The site on this target, a PTS sugar transporter subunit IIA from Aerococcus, poses a mixed chemical problem. Hydrophobic side chains lie beside acidic and basic ones, so an antibody must cover greasy surface without burying charges unpaired.

Target: MNPSFEGLVSYYPIESVKDRFTVYEKFEKVCQKHQIIDKDYRLSNEFLKREEAGDIEIAPGVVMPHWKDSKILESKIIISPLRPSLAKWNEEIDEVVLVIAVIIKENENETTLKQIISFIQALAKEDFINQLLNGEDFEK

Starting antibody Fv: VH: QVQLQESGAEVMKPGASVKISCKATGYTLTMQPLEWVKQRPGHGLEWIGEILAGLDYTYYNEKFKGKATFTADTSSNTAYMQLSSLTSEDSAVYYCARFTFLANYWGQGTTLTVSS VL: DIELTQSPATLSVTPGDSVSLSCRASQSVGSDLHWYQQKSHESPRLLIKYASKSASGIPSRFSGSGSGTDFTLSINSVETEDFGMYFCQQIESLPYTFGGGTKLEIK

Here is the predicted structure of the unmutated complex.
């Protein structure tokens, strides 16, 4: 899999992972590679902290780990279908088929913020969630 | 598990301002919208607008521009709505709410009475 | 703004009757329409989401249908606890809007 990491939204299918820790580590590594975060920044730990603050499940089988920090260099939305799904995500969330990571730079510019806001507003809509679940179209 | 707890009932004089709070538990206000809704007897439910606190975003229904102002304190996970220049038409129950694909959550409502 | 028109404004029925409540949108909202029940002195309670999907914990006697502009909430065999106000809400576009409501009352 060789997804483009240009722009705000990237499609990043994840294959054959055993648990959510591996998913978060893959996000951390791809973000370090593309200079979304510094090489010493442990994004995976911040996503785990986010889970402690409350619910990340936004639709059946869809979770949205998200984090905003001054050490994030570029805002990014990563759309990651899991192939195959994970039968159990954590103690509160069972099967997960799609992970949407939202990573926000502090003091982001207005144009990028509007794009992020539009994406989050669209998550309230049934047809957008269904489109994300059927995700192969995003490769284009 | 998600709960929205609003501040208590208010009795105010015309021309004053009031600030209603909505404390959220079980989720964070930073990346998920919080909605405000007004209900007067005989007038049904009116959506006032929404705030996405972590993204510096507010949206106001045109009917409430200049009347309502949304703020939030992300460290206490609490949203606020200020109503200004109160009149008797502002007497209503005010709800904070969260509308998601999975579920909708509503605060218990804050009754505002504006009387001279 | 998308106007939602609910009819009838009041529906008087005897427990055991089956009823249908209408919500009509001024333009298409796809399936982005919710139905709420509200009893006196309570917050609205979500009954039906996305036109036809039952919310968690809602009795099976409540069902929804429709898409686009015309929507129906059906209550099969009304029970005494069902009397109260019923609202539709669209979430297709900002500003979100609610219908004026239908009062379901005992005949």
């Amino acid at each position: 899999m060789n997804p483009s990491f240009e722009g705000l939204v990237s499609y990043y299918p994840i294959e054959s992972v055993k648990d959510r820790f591996t998913v978060y580590e893959k996000f951390e590594k791809v973000c370090q590679k593309h200079q979304i975060i510094d090489k010493d920044y442990r994004l995976s730990n911040e996503f785990l902290k986010r889970e402690e603050a409350g619910d990340i499940e936004i639709a059946p089988g869809v979770v949205m780990p998200h984090w905003k920090d001054s050490k994030i260099l570029e805002s990014k939305i990563i759309i990651s279908p899991l192939r195959p799904s994970l039968a159990k995500w954590n103690e509160e969330i069972d099967e997960v088929v799609l992970v949407i990571a939202v990573i926000i730079k502090e003091n982001e510019n207005e144009t990028t913020l509007k794009q992020i806001i539009s994406f989050i507003q669209a998550l309230a809509k049934e047809d957008f969630i269904n489109q994300l679940l059927n995700g192969e179209d995003f490769e284009k | 598990q998600v709960q929205l707890q609003e501040s208590g009932a208010e009795v105010m004089k015309p021309g004053a301002s009031v600030k209603i709070s909505c404390k959220a538990t079980g989720y964070t206000l930073t990346m998920q919208p919080l909605e405000w809704v007004k209900q007067r007897p005989g007038h049904g439910l009116e959506w006032i607008g929404e705030i996405l606190a972590g993204l510096d975003y507010t949206y106001y229904n045109e009917k409430f521009k200049g009347k309502a102002t949304f703020t939030a304190d992300t460290s206490s996970n609490t949203a606020y709505m200020q109503l200004s220049s109160l009149t008797s038409e502002d007497s209503a129950v005010y709800y904070c709410a969260r509308f998601t694909f999975l579920a909708n959550y509503w605060g218990q409502g804050t009754t505002l009475t504006v009387s001279s | 703004d998308i106007e939602l028109t609910q009819s009838p404004a009041t529906l008087s029925v005897t427990p055991g009757d089956s009823v249908s409540l209408s919500c009509r949108a001024s333009q298409s909202v796809g399936s982005d329409l919710h139905w709420y029940q509200q009893k006196s002195h309570e917050s609205p309670r979500l009954l039906i989401k996305y036109a036809s999907k039952s919310a968690s914990g809602i009795p099976s006697r409540f069902s929804g249908s429709g898409s686009g502009t015309d929507f129906t909430l059906s209550i099969n065999s009304v029970e005494t606890e069902d009397f109260g106000m019923y609202f539709c809400q669209q979430i297709e576009s900002l500003p979100y809007t609610f219908g004026g409501g239908t009062k379901l009352e005992i005949k």

All structures and binding changes here were computed from predicted interfaces, not measured. Numbering runs sequentially along each chain. Antibody residues are marked VH or VL, and unmarked residues belong to the target.

Initially, VH Leu52, Leu55 and Tyr57 covered a helical face bearing Leu113, Ile116, Ile117 and Ile120. VH Phe101 and Leu102 rested against the Glu57–Pro60 loop, while VL residues made polar contacts from Ala124 to Glu126.

## Variant 1: VH 32

With VH Gln32→Phe, in CDR-H1, computed binding went up. The glutamine had only grazed Arg50, Asp55 and Ile58, whereas the ring packed against Ile58, Met64 and His66, probably covering an underused nonpolar patch. VH Thr28 also gained a hydrogen bond to Arg50. This became the current lead.

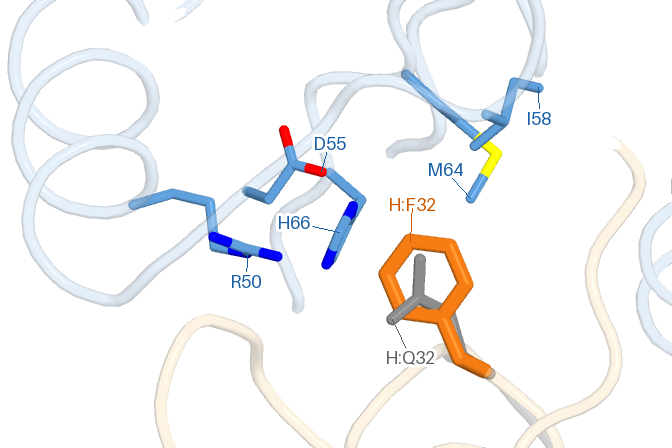
VH Gln32→Phe near Ile58, Met64 and His66, with the old side chain gray, the new one orange and target residues blue. Here and below, any dashes link polar atoms that lie close in one sampled model; the discussion ignores those that don't recur across predictions.

## Variant 2: VH 28, 55 and 102

VH Thr28→Ser, Leu55→Met and Leu102→Arg together scored far below the current lead. Serine lost the Arg50 hydrogen bond, and methionine lost Ile117. Arginine formed salt bridges with Asp55 and Glu57 but abandoned Ile58, Ala59 and Pro60. Lost packing may have outweighed the new charge pairs, though no single mutation could be blamed.

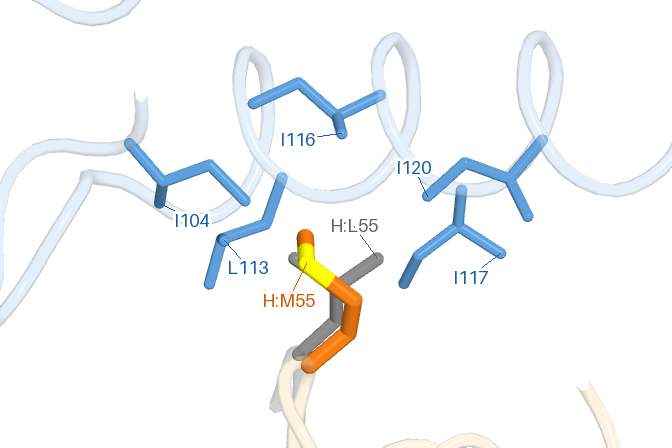
VH Leu55→Met beside Ile104, Leu113, Ile116 and Ile117.

## Variant 3: VL 50

VL Tyr50→Arg, in CDR-L2, was predicted to be neutral. Arginine kept the hydrogen bond to the Ala124 backbone but not the packing on Glu126. Elsewhere, VH Arg98 paired with Asp55 while CDR-H1 lost contacts, so gains and losses may have cancelled. The tyrosine stayed.

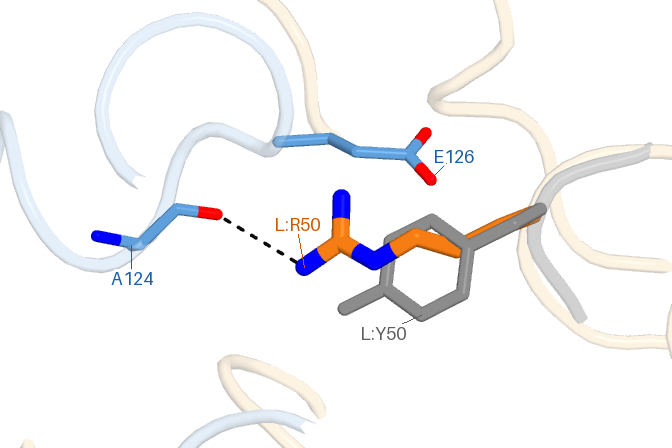
VL Tyr50→Arg near Ala124 and Glu126, with the old binder laid onto the new pose.

## Variant 4: VH 28 and 55, VL 53

Combining VH Thr28→Arg, VH Leu55→Met and VL Lys53→His sent computed binding sharply down. The complex could not be placed reliably, leaving the new contacts unknown. The mutations put a positive charge near Arg50, altered a hydrophobic contact and removed the lysine paired with Glu126. Any could have mattered.

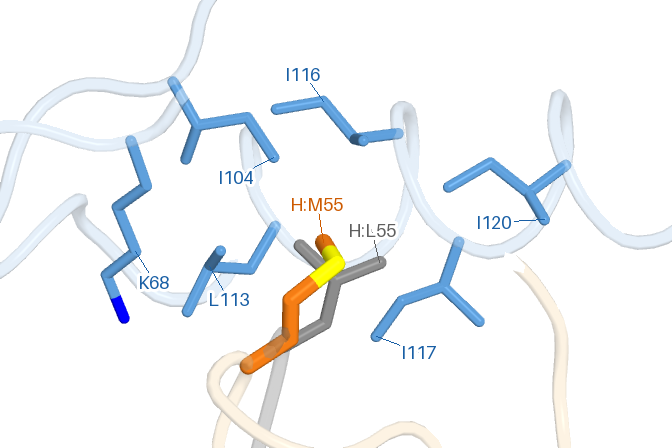
VH Leu55→Met with Ile104, Leu113, Ile116 and Ile117.

## Variant 5: VH 101

VH Phe101→Arg, in CDR-H3, was predicted to be harmful. Arginine still touched Ala59, Glu126 and Ile129 and hydrogen-bonded to the Lys125 backbone, but lost Pro60. It formed no salt bridge, suggesting a poorly compensated charge in largely nonpolar surroundings.

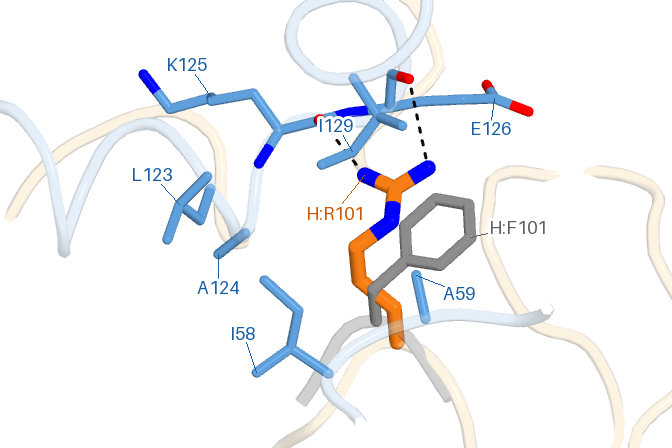
VH Phe101→Arg among Ala59, Lys125, Glu126 and Ile129.

## Variant 6: VH 30

VH Thr30→Asp scored above the current lead. Threonine had made no consistent contact, while aspartate formed a salt bridge with Arg50 and a hydrogen bond to His66. This complementarity probably outweighed the loss of VH Thr28 packing and of a backbone bond from VH Gly26 to Asp55. Asp30 was carried forward alongside Phe32 in VH.

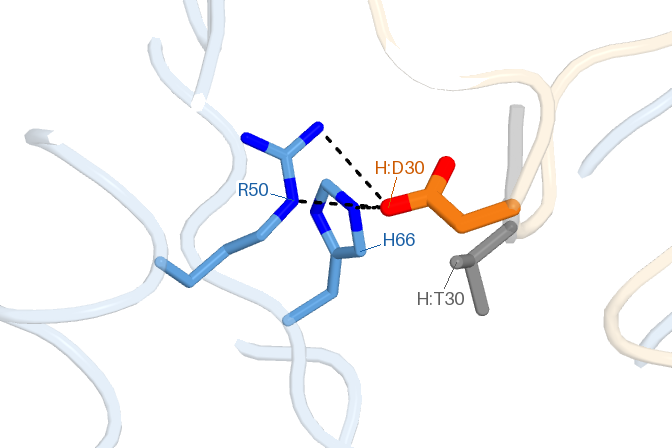
VH Thr30→Asp beside Arg50 and His66.

## Variant 7: VH 28, VL 32 and 91

Computed binding went down with VH Thr28→Ile, VL Asp32→Tyr and VL Ile91→Asn. The new isoleucine packed on Arg50 and Ala53, and asparagine remained marginal. Tyrosine kept the aspartate's contacts with Lys125 and Glu126 and added a backbone hydrogen bond at Asp127, while VL Ser31 lost its bond to Glu126. These contacts did not clearly explain the decline.

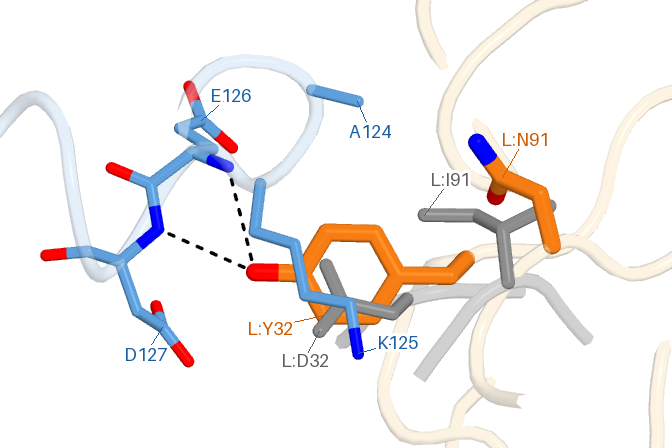
VL Asp32→Tyr and Ile91→Asn near Ala124, Lys125, Glu126 and Asp127.

## Variant 8: VL 91

VL Ile91→Thr, in CDR-L3, was predicted to be harmless but was not adopted. Both side chains merely brushed Ala124 and Lys125, suggesting a peripheral position. Neighboring VL Glu92 lost its backbone hydrogen bond to Lys125 at no evident cost.

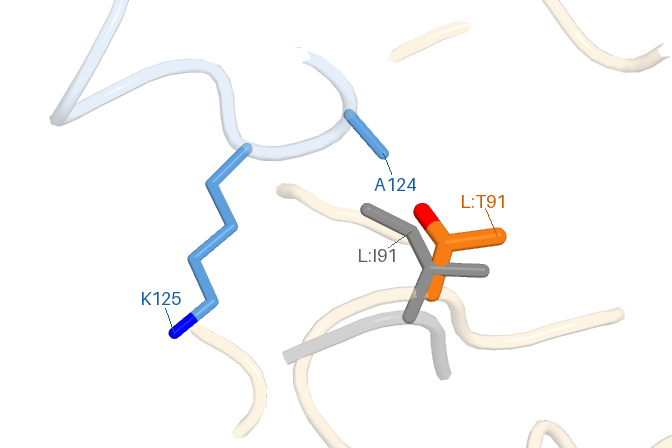
VL Ile91→Thr beside Ala124 and Lys125.

## Variant 9: VH 31

VH Met31→Leu left computed binding essentially unchanged. Leucine retained His66 and Ile104 and exchanged Trp67 for Val102. Either hydrophobic side chain seemed adequate against these strands, and the current lead kept methionine.

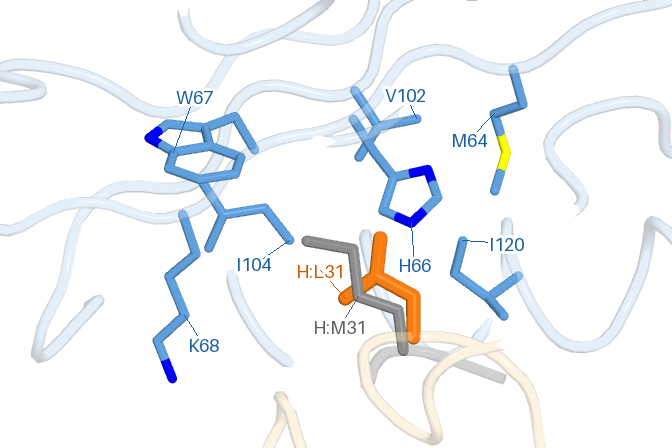
VH Met31→Leu against His66, Trp67, Val102 and Ile104.

## Variant 10: VL 32

On its own, VL Asp32→Tyr was predicted to be deleterious, so it may have contributed to variant 7's decline. Tyrosine kept Lys125 but traded the Glu126 backbone bond for hydrogen bonds to Asp127. VL Ser31 again lost Glu126, and VH Asp30 lost its salt bridge. The bulky ring may have shifted the fit, or removed a useful negative charge near Lys125.

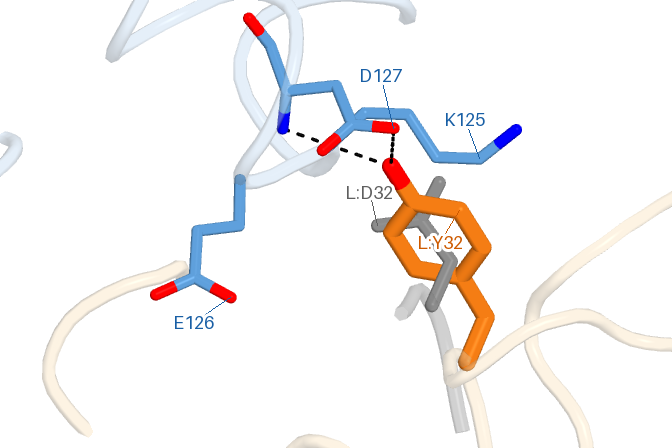
VL Asp32→Tyr near Lys125, Glu126 and Asp127.

## Variant 11: VH 30 and 57, VL 91

The combination of VH Asp30→Asn, VH Tyr57→His and VL Ile91→Val scored below the current lead. Asparagine lost both the Arg50 salt bridge and the His66 hydrogen bond. Histidine kept Ile117 and bonded to Gln121, while valine stayed peripheral. Given variant 6, losing the aspartate was the likeliest cause, although it was not isolated.

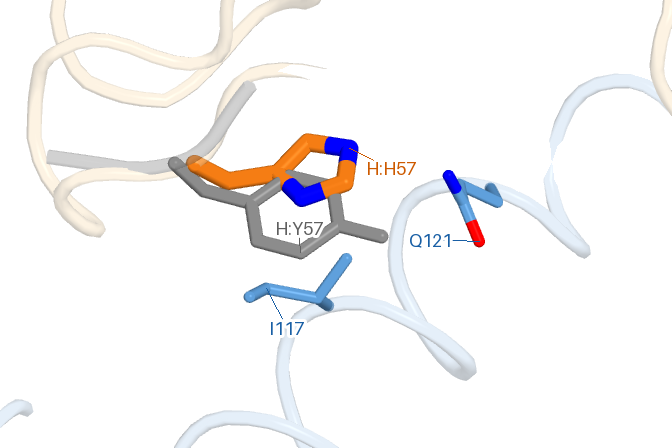
VH Tyr57→His beside Ile117 and Gln121.

## Variant 12: VH 28

For VH Thr28→Tyr, the prediction was neutral. Threonine had been only skimming Ala53, whereas tyrosine packed on Arg50, and VH Asp56 gained a salt bridge with Lys68. Contacts at this edge apparently added little, and threonine was retained.

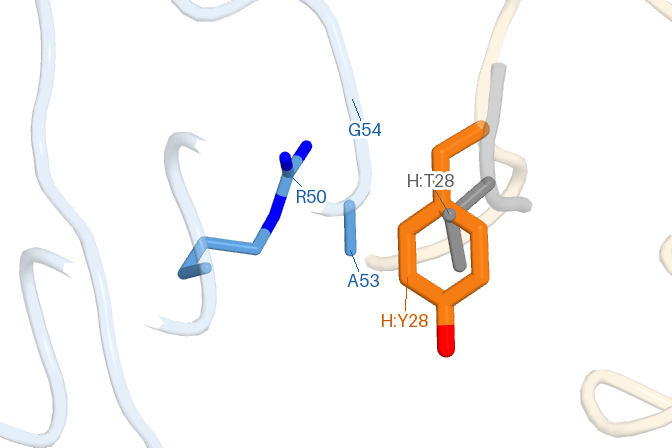
VH Thr28→Tyr near Arg50, Ala53 and Gly54.

## Variant 13: VH 57 and 102, VL 91

VH Tyr57→Phe, VH Leu102→Glu and VL Ile91→Leu were jointly predicted to be harmful. Phenylalanine kept Ile117, and the VL leucine hardly reached the target. Glutamate packed from Ile58 to Pro60 but lost Glu57, and VH Phe101 moved off Ala59 and Pro60. Repulsion by the acidic loop was a plausible, unproven cause.

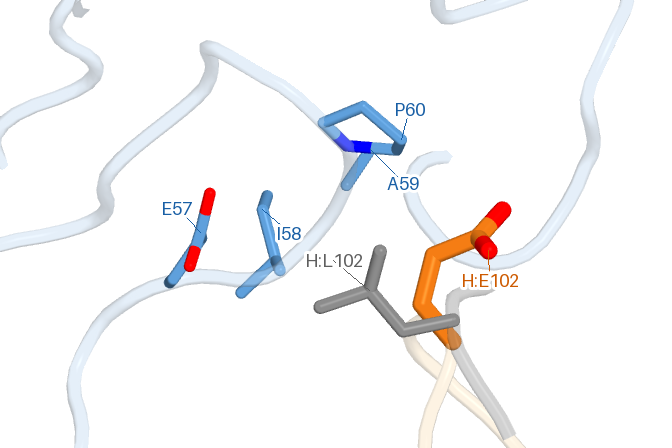
VH Leu102→Glu against Glu57, Ile58, Ala59 and Pro60.

## Variant 14: VH 101

VH Phe101→Ile scored about level with the current lead, which stood. Isoleucine held Ala59 and Ile129, gained Ala124, and lost Pro60 and Glu126. Set beside variant 5, this suggested that hydrophobicity mattered here more than aromaticity. VH Asp30's salt bridge also disappeared, a caution against reading too much into one modelled contact.

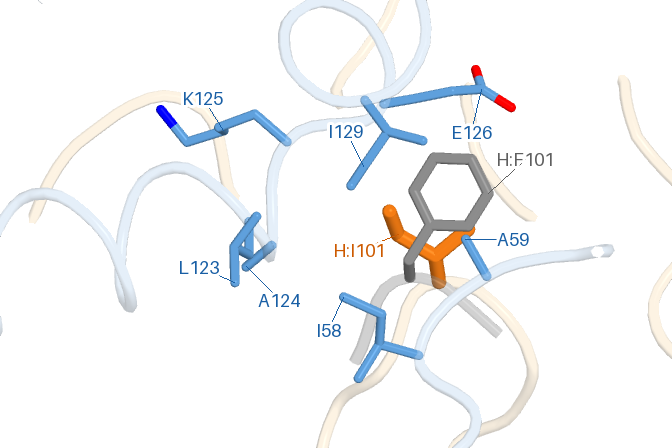
VH Phe101→Ile among Ala59, Ala124, Glu126 and Ile129.

## Variant 15: VH 52, 55 and 102

With VH Leu52→Tyr, Leu55→Val and Leu102→Val, computed binding went down steeply. Tyrosine kept Ile120, but VH Val55 touched Ile104 instead of Leu113 and Ile117, and VH Val102 lost Glu57 and Pro60. VH Asp30 and Phe32 also lost contacts with His66. The valines may have been too short, or the tyrosine too bulky.

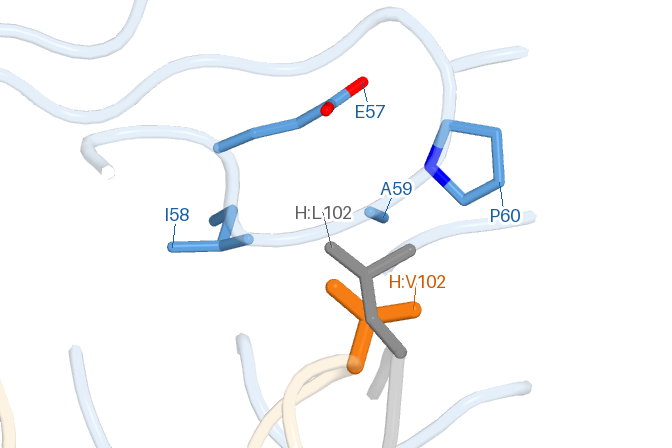
VH Leu102→Val beside Glu57, Ile58, Ala59 and Pro60.

## Variant 16: VH 31, 33 and 101

VH Met31→Leu, Pro33→Phe and Phe101→Leu were together predicted to be beneficial, and all were kept. Proline had scarcely reached Ile120, whereas phenylalanine packed on it and Gln121. VH Leu31 exchanged Trp67 for Ile120, and VH Leu101 exchanged Pro60 for Ala124, while VL Ser31 and Asp32 lost their contacts. Since variants 9 and 14 were neutral, the new ring was the most plausible contributor, but it was never tested alone.

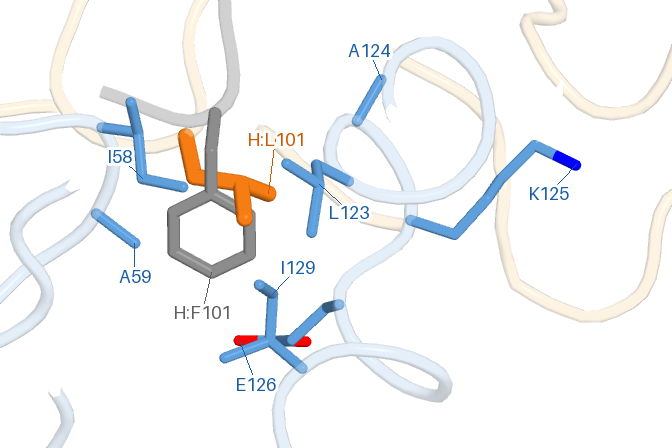
VH Phe101→Leu among Ala59, Ala124, Glu126 and Ile129.

## What the target wants

Variant 16 was the best overall, with a confidently modelled interface and computed binding far above the start. It carried VH Thr30→Asp, Met31→Leu, Gln32→Phe, Pro33→Phe and Phe101→Leu.

Final sequence: VH: QVQLQESGAEVMKPGASVKISCKATGYTLDLFFLEWVKQRPGHGLEWIGEILAGLDYTYYNEKFKGKATFTADTSSNTAYMQLSSLTSEDSAVYYCARFTLLANYWGQGTTLTVSS VL: DIELTQSPATLSVTPGDSVSLSCRASQSVGSDLHWYQQKSHESPRLLIKYASKSASGIPSRFSGSGSGTDFTLSINSVETEDFGMYFCQQIESLPYTFGGGTKLEIK

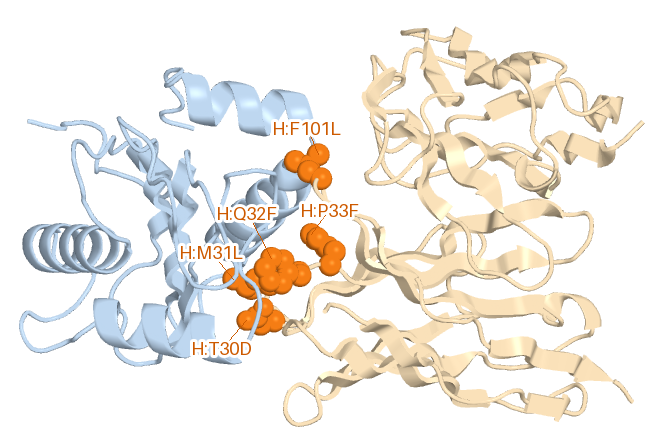
The final complex, with the target pale blue, the binder pale orange and side chains that differ from the start as orange spheres.

The predictions favored hydrophobic coverage bordered by matched charges. The clearest gains were an aromatic ring at VH 32, against Ile58, Met64 and His66, and an acid at VH 30, facing Arg50 and His66. They also favored nonpolar side chains at VH 31 and 101 and, less certainly, a ring at VH 33 over Ile120.

The VH leucines at 52, 55 and 102 looked worth keeping, although they were only changed in combinations. VH Glu50 with Gln121 and VL Lys53 with Glu126 supplied polar contacts, while VH 28 and VL 50 and 91 tolerated some change. The predictions argued against arginine at VH 101, tyrosine at VL 32 and, more tentatively, a charge or shorter side chain at VH 102.